The target is the ATP-dependent Clp protease adapter protein ClpS from Candidatus Nitrosoglobus terrae: MGWLMGKLYPDEGNKDIFAIGVAKPKIKPPSMYKVVMLNDDYTPMEFVVKILQTFFAMNLEQATRIMWQVHIEGQGICGVFTYEIAETKMAQVNEYSVNNQHPLKCILEKA

The starting nanobody, numbered sequentially along its chain, is: QVQLQESGGGLVQPGGSLRLSCAASGTIISEKFMGWYRQAPGKERELVASIFPDGEKLYAESVEGRFTISRDNVKNTLYLQMNSLKPEDTAMYYCRDIFGPSWGQGTQVTVSS

This is the structural model for those sequences.
Amino acid sequence: MGWLMGKLYPDEGNKDIFAIGVAKPKIKPPSMYKVVMLNDDYTPMEFVVKILQTFFAMNLEQATRIMWQVHIEGQGICGVFTYEIAETKMAQVNEYSVNNQHPLKCILEKA
Amino acid sequence: QVQLQESGGGLVQPGGSLRLSCAASGTIISEKFMGWYRQAPGKERELVASIFPDGEKLYAESVEGRFTISRDNVKNTLYLQMNSLKPEDTAMYYCRDIFGPSWGQGTQVTVSS
């Protein structure tokens, strides 16, 4: 209750109006998500490179560098996308890996 | 000290072939992720072919089916066989341990009629 604690400025013009019939939502930038690839001890390194080229449009050097980062650091960022695209990329990698009998997987992290 | 010396470049007509060589010392190429890079005028260097320690080979899409990387572990030498050459293959070519700091001096390949 502000009626005990201090000044209230009645802003009835803003409050009533007009928010009702004319409030337009502000467009906020979409939240972005990282697709993060996780290391494992069984997936061949060349398979990782092929995944990165195929699903993340990396050239051979970019894909090789990310593959090595995953190997050495335990994980690597494959890209940053809106949630819907990031989820699709993650699902594509995980499904392709299962279909090729590899445990390689990606997860999402909010950027 | 790692030293890499490329050779085998030259002038060739479109559709022609060249074989590049890279003599290495100070490193054992069969234990490294070795690659061939190229740099065309005004462009950044790009990795076009790689061979992994286990012998797996990977290529940039622009050269797949035309270029073949290989190595001779006795001679400690890396090769790039380039077939069906196109003018856009014109560049300085370098061999390299992909994760190492060393670059050779390169060998020029020019594809022109």

All structures and binding outcomes here are computed predictions, not measurements.

What does Phe33Trp/Ser50Lys do to the binder? Predicted binding is far weaker. Phe33 in CDR1 rests against the target's Met45 and Trp68, while Ser50 in CDR2 only grazes target Leu60. Both replacements are larger and may crowd the interface, but the variant has no reliable pose to check.

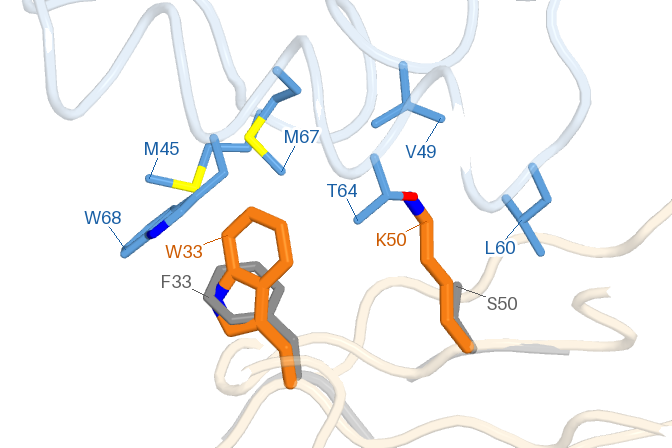
Phe33Trp/Ser50Lys is drawn on the parent's pose near target Met45, Leu60 and Trp68, with old side chains gray, new ones orange and target residues blue. The close-ups each come from a single predicted structure, whose polar contacts are dashed; a bond that most other predictions lack is treated as absent in the text.

What about Ser50Gly/Phe99Leu? This variant underperforms badly in silico. The ring of Phe99 in CDR3 covers target Thr64, Arg65 and Trp68. Leucine might cover less and glycine might loosen the backbone, though no clear binding arrangement emerges.

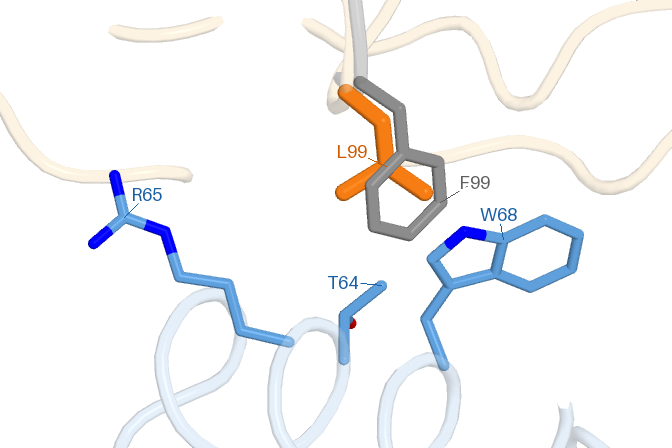
Phe99Leu is placed on the parent's pose beside target Thr64, Arg65 and Trp68.

How does Glu56Arg/Leu58Tyr/Phe99Asn fare? It comes out far behind in the prediction, without a settled pose. In CDR2, Glu56 lies against the like-charged target Glu46, and Leu58 contacts target Glu46, Val49, Lys50 and Leu60. Arginine should remove the repulsion, but altering the nonpolar contacts at 58 and 99 may outweigh any gain.

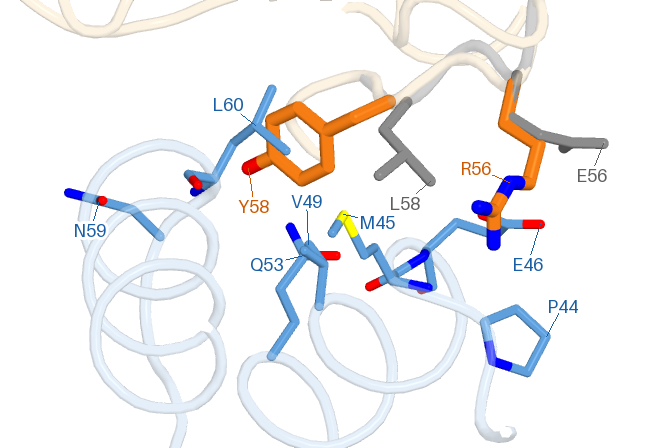
Leu58Tyr and Glu56Arg appear on the parent's pose near target Glu46, Val49 and Leu60.

What if leucine and phenylalanine trade places, in Phe33Leu/Leu58Phe? The predicted effect is strongly negative, and the pose becomes uncertain. Both sites stay hydrophobic, so shape may matter, perhaps because a rigid ring fits poorly where Leu58 meets target Val49 and Leu60.

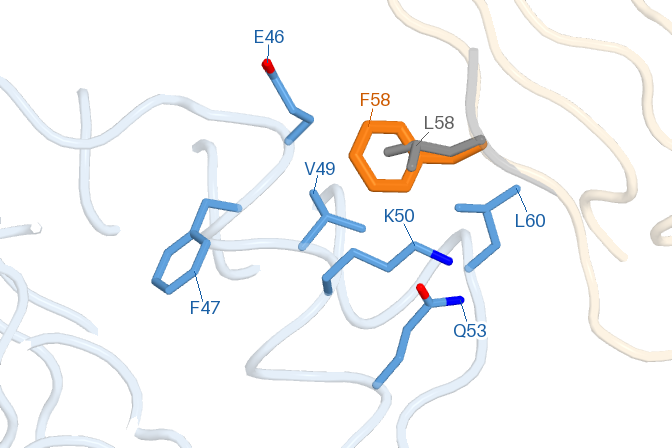
Leu58Phe is overlaid on the parent's pose by target Val49, Lys50 and Leu60.

How is Phe33Leu/Leu58Ile/Phe99Tyr received? It is predicted to bind much worse, with no dependable pose. Isoleucine branches closer to the backbone than Leu58, and tyrosine adds a hydroxyl to the ring lying on target Arg65. Even conservative mutations may disturb a close fit, though their effects cannot be separated here.

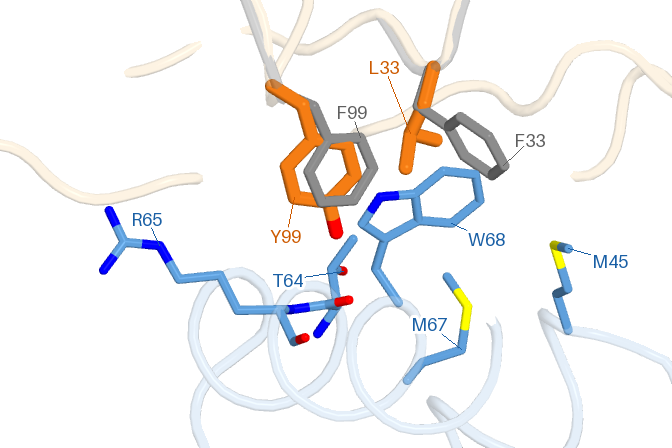
Phe99Tyr and Phe33Leu are set on the parent's pose near target Met45, Arg65 and Trp68.

Where does Phe33Trp/Leu58Asp/Tyr59Pro land? It falls far behind in the prediction and finds no convincing placement. Besides enlarging residue 33, it puts a negative charge near target Glu46, which is plausibly repulsive. Tyr59 in CDR2 only brushes target Gln53 and Leu60, but proline could distort its strand.

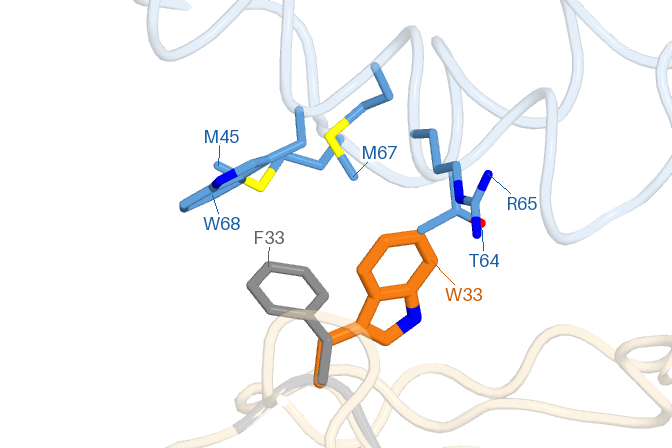
Phe33Trp is shown on the parent's pose beside target Met45, Met67 and Trp68.

What follows from Glu56Tyr/Tyr59Val/Arg96Asp? Predicted binding drops sharply, and no trustworthy pose remains. Arg96 in CDR3 lies just within reach of target Glu61, so aspartate may turn attraction into repulsion. Tyr56 sheds a charge but could be too bulky beside target Glu46.

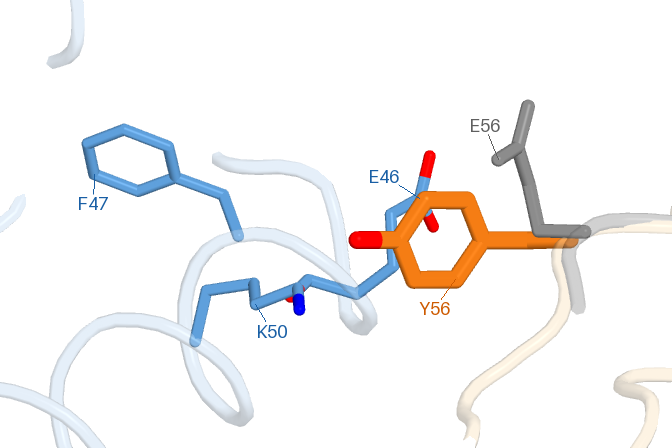
Glu56Tyr sits on the parent's pose near target Glu46, Phe47 and Lys50.

And Glu56Asp/Tyr59Leu/Ile98Ala? This variant heavily underperforms in silico, with its pose unresolved. Asp56 keeps the negative charge that faces target Glu46. Tyr59 and CDR3's Ile98, which skims target Thr64, contribute little contact, so the contacts do not explain a loss this large.

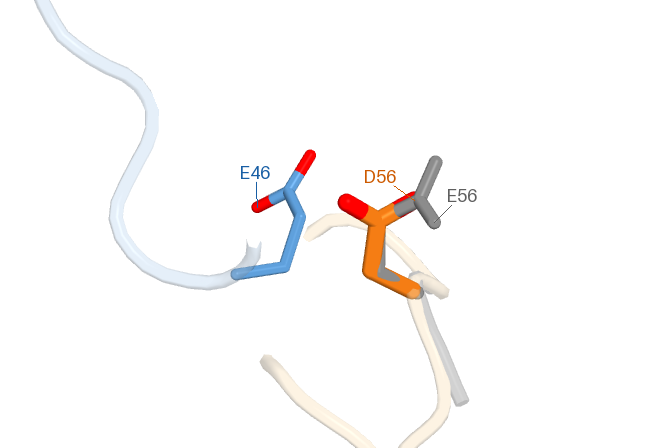
Glu56Asp is drawn on the parent's pose next to target Glu46.

What happens with Leu58Gly/Phe99Trp? The predicted effect is severely negative, leaving no credible pose. Glycine removes the side chain that meets target Val49 and Leu60, while tryptophan may be too large for Phe99's place against target Thr64, Arg65 and Trp68.

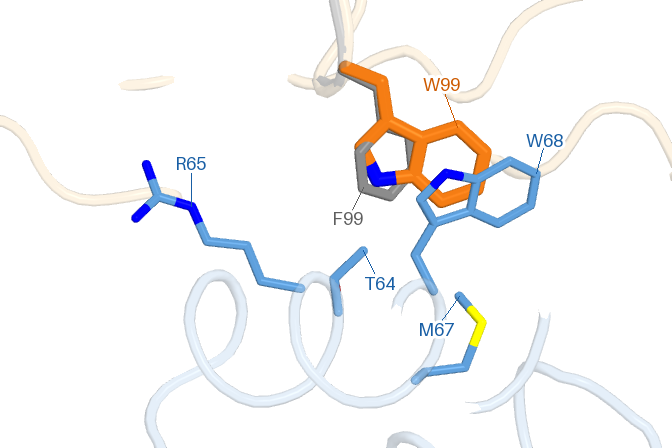
Phe99Trp is overlaid on the parent's pose by target Thr64, Arg65 and Trp68.

How does Phe52Met/Glu56Ser compare? It is predicted to bind far better and becomes the parent. In CDR2, Phe52 contacted target Met45, Glu46 and Met67; Met52 keeps only Met45, and the binder's Phe33 picks up Met67. Ser56 hydrogen-bonds to target Glu46, where glutamate had set like charges together. That relief is a likely contributor, and flexible methionine may ease the fit, but neither mutation is tested alone.

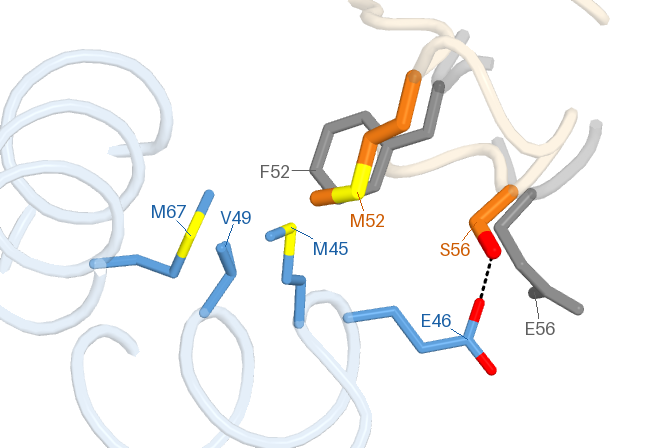
Phe52Met and Glu56Ser are shown with target Met45, Glu46 and Met67.

What does Phe33Leu/Ile98Leu/Pro101Ser do to this parent? Predicted binding is stronger, and the variant is carried forward as the parent. The pose shifts. Leu33 contacts target Thr64 and Trp68, whereas Phe33 met Met45, Met67 and Trp68. Leu98 lies along target Thr64 and Arg65, replacing Ile98's backbone hydrogen bond to Arg65. Residue 101 in CDR3 has no lasting contact before or after.

Elsewhere, the binder's Met52 gains target Met67 and Trp68, and Pro53 in CDR2 gains Trp68. Ser56 loses its bond to target Glu46, and Leu58 leaves target Val49. Better nonpolar packing may repay those losses. Phe33Leu also appeared in variants that lost, so its effect probably depends on the surrounding residues.

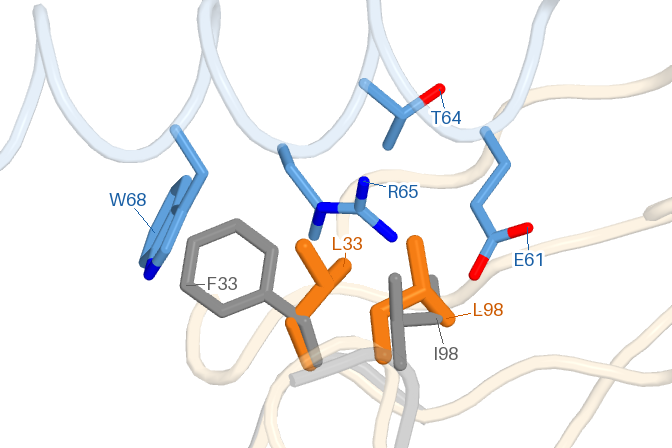
Phe33Leu and Ile98Leu appear near target Thr64, Arg65 and Trp68, with the old binder laid onto the new pose.

What comes of Leu33Thr/Pro53Leu/Leu98Glu? It finishes far behind in the prediction, lacking a reliable pose. Leu33 and Pro53 both rest on target Trp68, and Leu98 on target Thr64 and Arg65. Glutamate might pair with that arginine, but making both leucines polar and freeing the loop at 53 probably costs more.

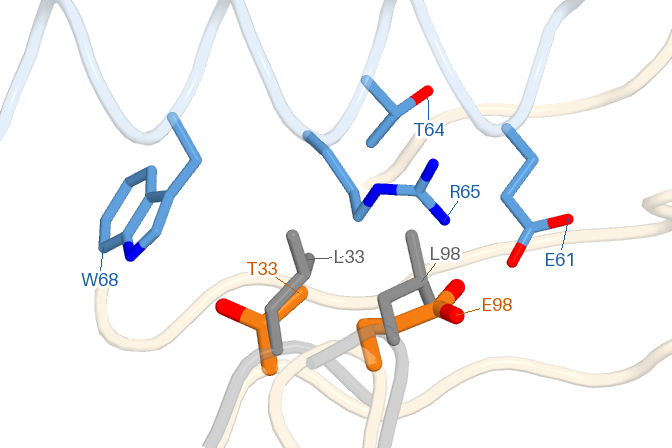
Leu98Glu and Leu33Thr are placed on the parent's pose near target Thr64, Arg65 and Trp68.

How do the tyrosines of Ser56Tyr/Leu58Tyr perform? Predicted binding is much weaker, and the placement is unclear. In the parent, Ser56 and Leu58 both lie against target Met45, with Leu58 also reaching Glu46. There may be no room for rings there.

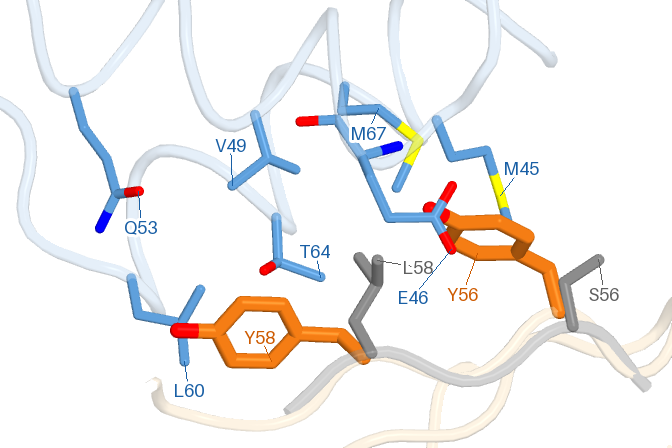
Leu58Tyr and Ser56Tyr are drawn on the parent's pose by target Met45 and Glu46.

What of Lys57Tyr/Leu58Tyr/Phe99Asp? It underperforms by a wide margin in silico and yields no firm pose. Lys57 in CDR2 only skirts target Met45 and Glu46, while Tyr58 again brings a ring to that patch. Aspartate could complement target Arg65, but gives up the broad face with which Phe99 covers it.

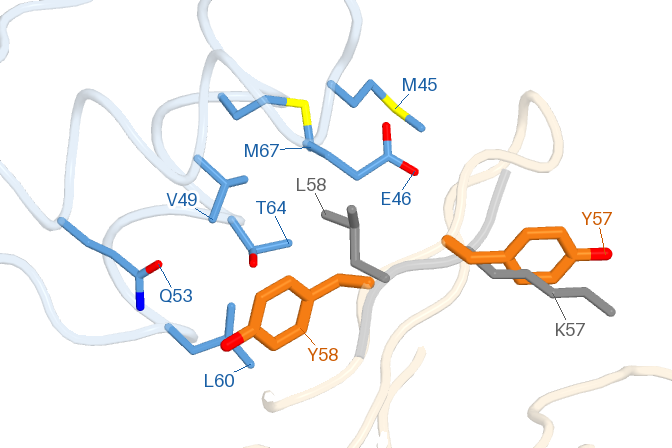
Leu58Tyr and Lys57Tyr sit on the parent's pose near target Met45, Glu46 and Val49.

What is the effect of Ser50Glu/Asp54Ile/Tyr59Asp, all in CDR2? The variant is predicted to bind far worse, with no assured pose. The original residues make only glancing contact with target Thr64, Trp68 and Leu60, respectively, so lost contacts explain little. New acids near the target's Leu60 and Glu61 may be unwelcome.

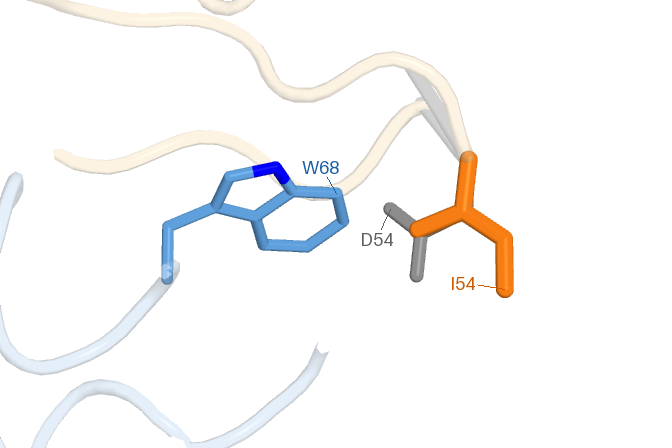
Asp54Ile is overlaid on the parent's pose beside target Trp68.

How does Pro53Lys/Ser56Met/Lys57Arg turn out? The predicted effect is strongly negative. Yet Lys53 still meets target Trp68, Met56 still meets target Met45, and the binder's Phe99 gains Trp68. Arg57 loses only the lysine's faint contact with target Met45 and Glu46. These contacts do not account for the drop.

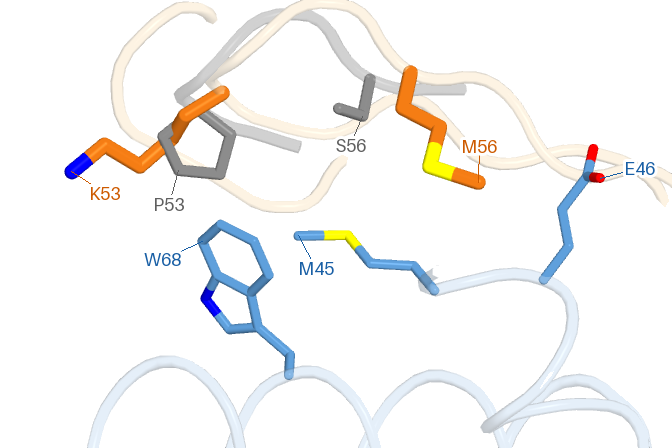
Ser56Met and Pro53Lys are shown with target Met45, Glu46 and Trp68.

What results from Pro53Val/Leu98Pro? It comes out far behind in the prediction, without a secure pose. Valine replaces the rigid ring on target Trp68, and proline removes the leucine that lies along target Thr64 and Arg65. Either could reshape its loop.

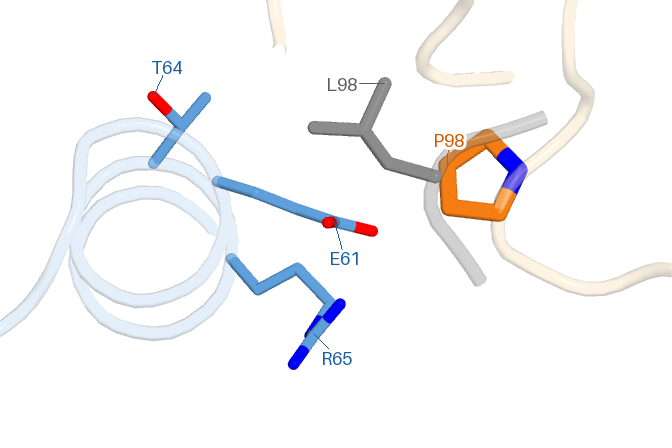
Leu98Pro is set on the parent's pose near target Glu61, Thr64 and Arg65.

The best design overall carries Phe33Leu/Phe52Met/Glu56Ser/Ile98Leu/Pro101Ser and is predicted to bind far better than the start, with a confidently modelled interface: QVQLQESGGGLVQPGGSLRLSCAASGTIISEKLMGWYRQAPGKERELVASIMPDGSKLYAESVEGRFTISRDNVKNTLYLQMNSLKPEDTAMYYCRDLFGSSWGQGTQVTVSS

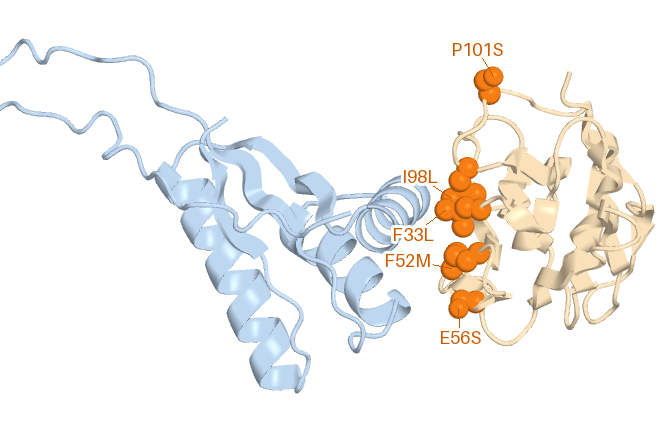
The final complex shows the target in pale blue and the binder in pale orange, with side chains that differ from the start as orange spheres.

On this helical face of ClpS, the predictions favor closely fitted nonpolar side chains. The binder's Leu33, Met52 and Pro53 gather on target Trp68, with Met52 also reaching Met45 and Met67. Small, neutral Ser56 and aliphatic Leu58 suit the patch around target Met45 and Glu46. Leu98 lies along target Thr64 and Arg65, and aromatic Phe99 covers Arg65. The main polar anchor is target Glu61, which takes a hydrogen bond from framework Tyr37 and a salt bridge from Arg96, while framework Leu47 rests against it and target Leu60.

The predictions appear to disfavor acids facing target Glu46 or Glu61, bulky residues at binder position 56, and tryptophan or threonine at 33. They also favor keeping the binder's Ser50, Pro53, Leu58, Tyr59 and Phe99, since every variant altering them falls far behind. Because the mutations always come in groups, these preferences are inferences about combinations rather than verdicts on single residues.